How does a small protein cover greasy helices while also satisfying the hydrogen bonds of an exposed strand edge? This site on a bacterial DUF507 domain-containing protein presents both, with charged and polar side chains scattered around them.

The target sequence is: MRLSKHKIEYLSDRILKLIQNHGQIHILANEDLLVRAVDDAVMENMRAEDEIDAEVEGLISQNVDEIRAMDMDMGALRSKMKREIARKRNFTL

The starting minibinder, 89 residues long, is: PPIRRVRASLRGAELRIEARTGEELMEMFAEIADLPGSPEGRAPAVNFLKEILASMAESPEGRELLEEMRRLPPEGFTESERVFHEFLQ

Here is the predicted structure of the unmutated complex.
Amino acid sequence: MRLSKHKIEYLSDRILKLIQNHGQIHILANEDLLVRAVDDAVMENMRAEDEIDAEVEGLISQNVDEIRAMDMDMGALRSKMKREIARKRNFTL
Amino acid sequence: PPIRRVRASLRGAELRIEARTGEELMEMFAEIADLPGSPEGRAPAVNFLKEILASMAESPEGRELLEEMRRLPPEGFTESERVFHEFLQ
């Protein structure tokens, strides 16, 4: 079973090490808060993507009969809707 | 050109970002965002770095670098460079 917590920890560690070891970036104060901030930002990014996915499913649910009448490829439709919503939110997928 | 040293606050942590030009800043952030060991890590890294860029805009020195970055011609940008460039528009 893959846990969302392990993914957050992995990505957070990778980002943190890049910042900590970059010669043009200097941590001046509150490094303990930086560690938390990176972890929280990764978690918030994953939650924001989940919110986009939920909006897509909500829109599909609101228009289910119209969508069925069009006989569309649902995977392609979901992907297109997700990219459009992410773009409007200035969120990088 | 002389090194510009721009402070950024990230949720209470204090950072200093050093760059000579907006182009150097663009290259630095794009390189960080293109994590070589985690393809799925690019999106969270890019979105995270946007917070740092936004904080840099709170000072005149940061705004100068970001304006230089904003004015860069987009031809030949990597995907990460294009994303940061579009964010600044």

Every structure and outcome here comes from computer prediction, and none has been measured. Each design is compared with the parent sequence, the best one so far, and its replacements, always in the binder, carry forward only if it ranks higher.

The first design combines P2R, L35E and F48T, and computed binding drops sharply. No reliable complex emerges. In the parent sequence, P2 has no steady contact, L35 rests on target R14, I15 and L18, and F48 covers target I15, I19, V38 and A41. Making two hydrophobic contacts polar may be costly, though the effects can't be separated.

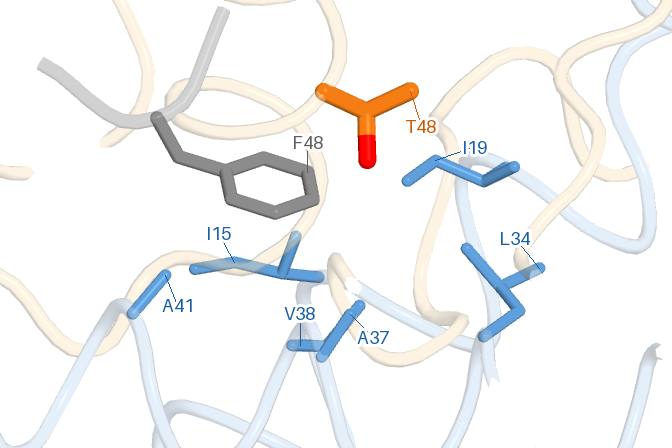
F48T laid onto the parent's pose near target I15, I19, V38 and A41, with the old side chain gray, the new one orange and target residues blue. The close-ups each come from a single predicted structure, whose polar contacts are dashed; the text goes by what most predictions agree on, which may be fewer bonds.

With R11M and F48I, the binder is predicted to bind more tightly. M11 keeps target A37 but gives up A41 and a salt bridge to E44. I48 holds target V38 and A41 while losing I15 and I19. Fewer contacts hardly explain a gain, though a smaller hydrophobe might seat more easily. Both replacements carry forward.

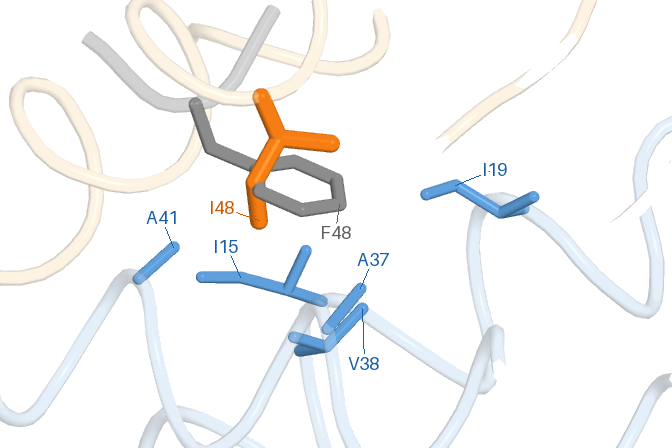
F48I among target I15, I19, V38 and A41.

L10I, I17K and E24F give what is expected to be a much weaker binder. Its placement is uncertain. Previously, L10 touched target A37, I17 lay against target I25, and E24 hydrogen-bonded to target Q24. A charge at a greasy contact and the loss of a polar partner are both plausible causes.

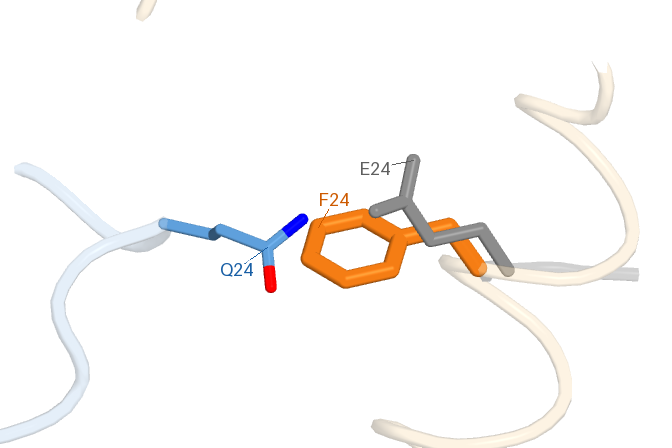
E24F laid onto the parent's pose beside target Q24.

Pairing L35E with P44A leaves computed binding about the same. E35 still touches target L18 and makes a backbone hydrogen bond to R14, while A44 retains target V42 and N45. Both lose target I15, apparently a tolerable loss here.

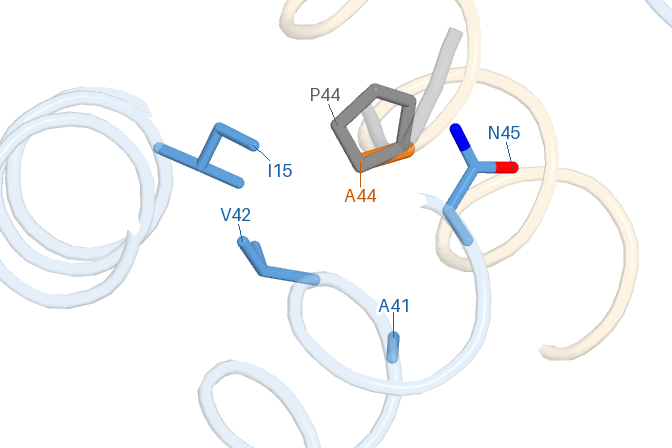
P44A with target I15, A41, V42 and N45.

R7V, A13H and E14W send computed binding far down. The model cannot settle on a bound arrangement. In the parent sequence, R7 meets target L28, A13 fits against target L33 and L34, and E14 pairs with the backbone of target L28 and A29. Bulky rings may crowd this pairing.

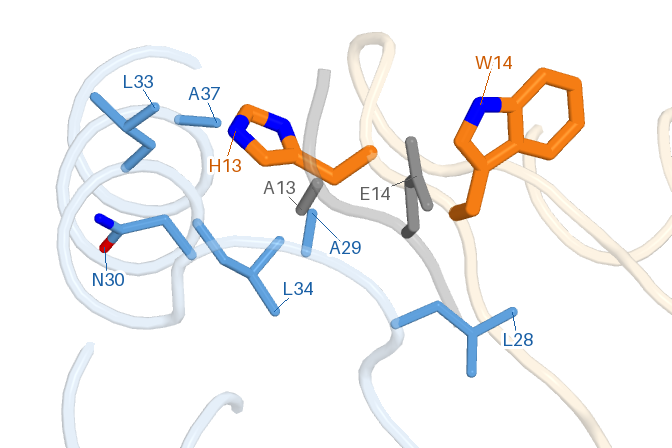
A13H and E14W near target L28, A29, L33 and L34.

The design with M28S and P36W is predicted to bind much more weakly. S28 keeps target H22 and hydrogen-bonds to Q24 but no longer reaches I25. W36 trades a backbone hydrogen bond to target R14 for contact with I15 and L18. Lost methionine packing, tryptophan's bulk, or both could be responsible.

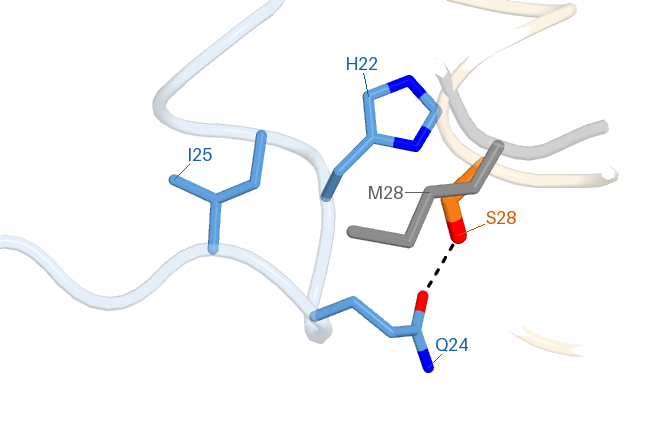
M28S beside target H22, Q24 and I25.

R16E and M28L make little difference to predicted binding. E16 loses packing against target H26 but preserves their backbone hydrogen bond. L28 covers target H22, Q24 and I25 as methionine did, suggesting that a similar hydrophobe can serve.

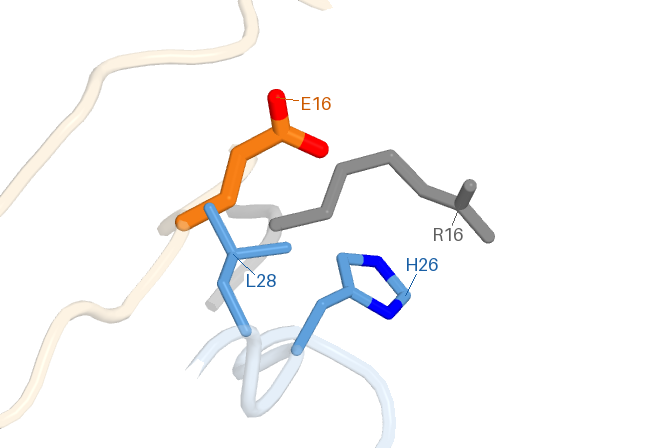
R16E alongside target H26 and L28.

When R16E comes with P36V, computed binding goes up. E16 keeps arginine's contacts with target H26 and L28. V36 retains the backbone hydrogen bond to target R14 and adds packing against I15 and L18. Tryptophan reached these too, so valine's compact shape may matter, although it isn't tested alone. Both replacements join the parent sequence.

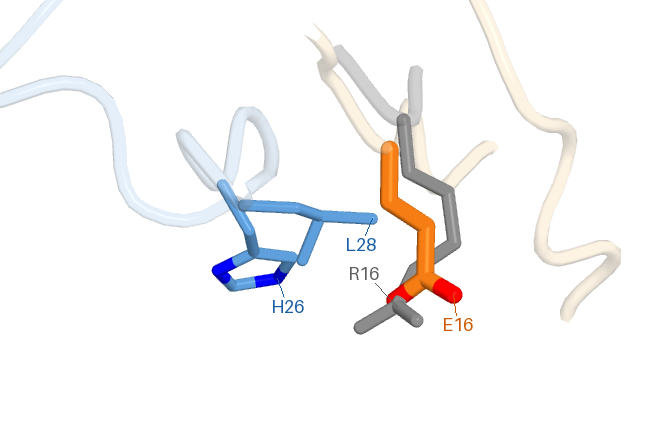
R16E with target H26 and L28.

A19L and A45Q are expected to make a weaker binder. Position 19 still only grazes target Q24, and position 45 still meets target I15, but the binder shifts and its E18 loses packing against target Q24. Fitting a longer, polar glutamine against I15 might drive that movement.

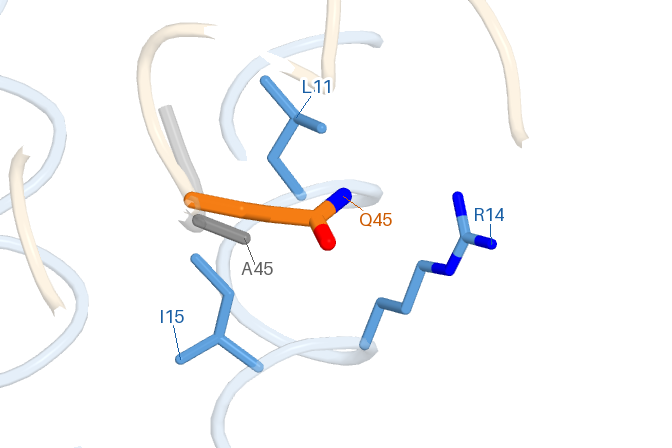
A45Q near target L11, R14 and I15, with the old binder laid onto the new pose.

Together, M11R, P44I and V46I raise computed binding. R11 recovers target A41 and the salt bridge to E44. I44 keeps target V42 and N45 while exchanging I15 and A41 for M46, and I46 gains a steady contact with target T92. Charge pairing and larger hydrophobes may each contribute, and all three replacements are kept.

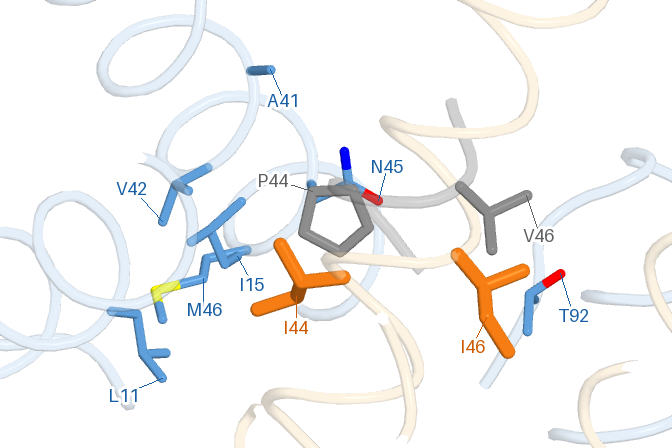
P44I and V46I with target V42, N45, M46 and T92.

A design carrying L10D and G12V is predicted to bind more weakly. V12 gains packing and a backbone hydrogen bond with target L34, but D10 leaves target A37, and neighboring R11 loses target A37, A41 and E44. Aspartate may suit this nonpolar patch poorly, or replacing glycine may reshape the loop.

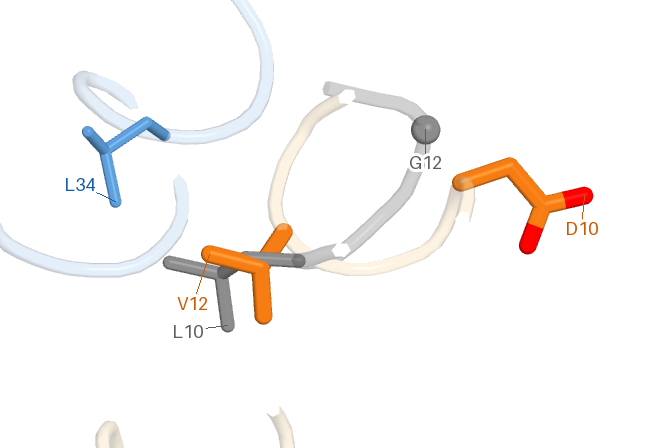
G12V and L10D near target L34, with the old binder laid onto the new pose.

I32N and N47S lower computed binding. I32 lay against target H22, which N32 only brushes. N47 hydrogen-bonded to target N45 and T92 and rested against F91, whereas S47 scarcely reaches N45. Serine is probably too short to bridge the target's helix and tail, though either replacement could account for the decline.

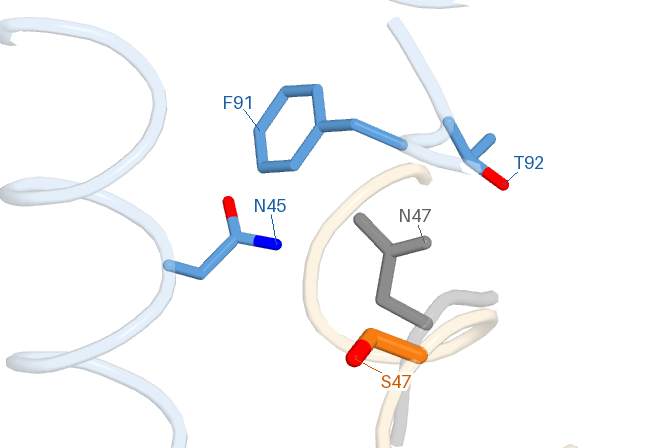
N47S beside target N45, F91 and T92.

With L15I and V83P, the design is expected to be a stronger binder. Binder I15 keeps target I27 and swaps L34 for I25, while position 83 remains at the fringe of target T92. Elsewhere, binder E14 regains backbone pairing with target A29, and binder R11 loses its salt bridge. Isoleucine's preference for strands may help, but the contacts don't settle the cause. Both replacements carry forward.

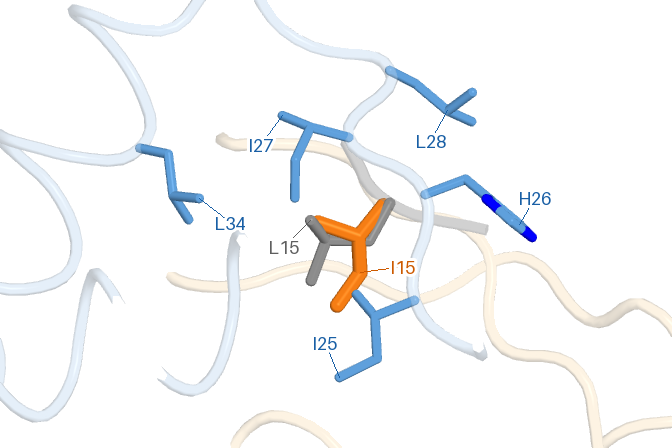
Binder L15I among target I25, I27 and L34.

After I46V and K50L, computed binding is essentially unchanged. V46 still touches target T92, while L50 gives up lysine's hydrogen bonds to target N90 and T92. Those bonds may add little because water competes for the same groups.

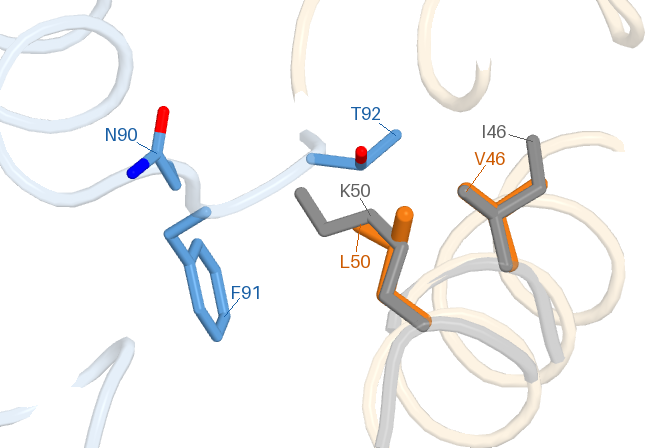
K50L and I46V near target N90, F91 and T92.

K50S with F87S is predicted to bind about as well as the parent sequence. Neither serine makes a steady contact, so the lysine's hydrogen bonds and F87's contact with target N90 both appear dispensable.

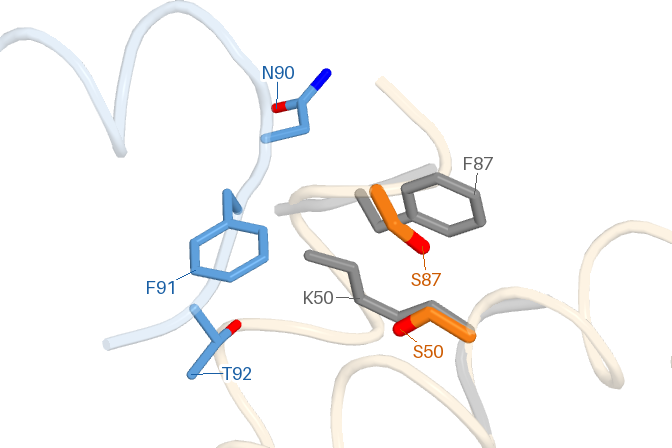
K50S and F87S with target N90, F91 and T92.

Combining R11V, G41I and I44T makes computed binding fall steeply. V11 keeps target A37 but loses D40, A41 and E44. I41 presses against target L11, R14 and I15, where glycine made almost no contact, and T44 hydrogen-bonds to target N45 but loses M46. Binder I15 also leaves target I25 and I27, so added bulk or lost packing may disturb the wider fit.

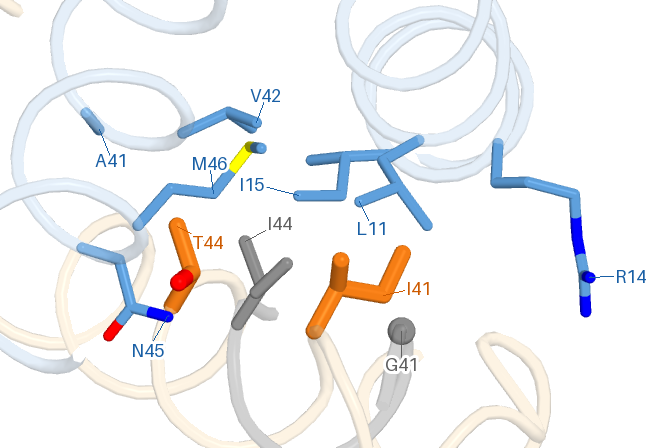
I44T and G41I near target L11, R14, I15, N45 and M46.

E40L and I48V leave predicted binding roughly level. L40 touches target L3 as glutamate did, and V48 keeps target A41 while losing I15. A smaller branched hydrophobe seems adequate at 48, and the parent sequence stays as it is.

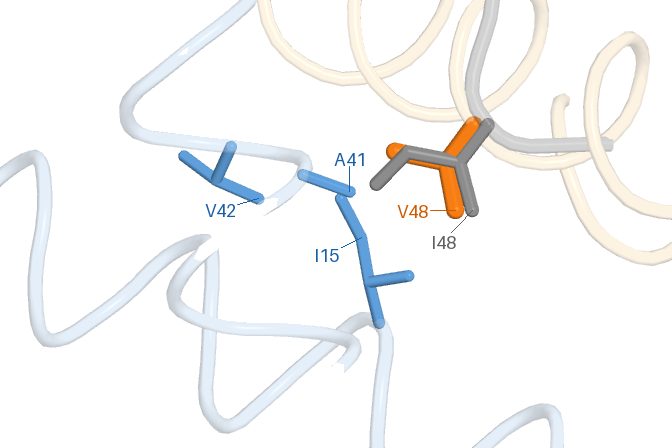
I48V beside target I15, A41 and V42.

The best design overall carries L15I, R16E, P36V, P44I, V46I, F48I and V83P, with position 11 back to arginine. Its interface is modelled with confidence, and it is predicted to bind far more tightly than the start.

Its sequence is: PPIRRVRASLRGAEIEIEARTGEELMEMFAEIADLVGSPEGRAIAINILKEILASMAESPEGRELLEEMRRLPPEGFTESERPFHEFLQ

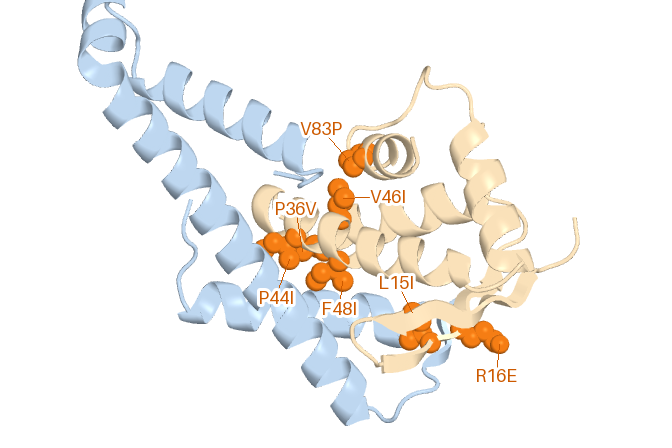
The final complex, with the target pale blue, the binder pale orange and side chains that differ from the start as orange spheres.

For this target, the predictions favor a binder strand whose positions 14, 16 and 18 pair with the backbone of target Q24, H26, L28 and A29, supported by a small residue at binder 13 and hydrophobes at 10, 15 and 17. On the binder's helices, they favor aliphatic packing from 28 and 32 near target H22, valine at 36 against target I15 and L18, and compact branched hydrophobes at 44 and 48. The preferred polar residues are binder R11, reaching along the target helix toward E44, and binder N47, bridging target N45 and T92. Binder positions 40, 50 and 87 look more forgiving.

Because the replacements come in groups, the cautions are tentative. The predictions lean against charges at binder 10 and 17, large rings at 13, 14 and 36, added bulk at 41 and 45, and small polar side chains at the packing positions 28, 32, 44 and 48.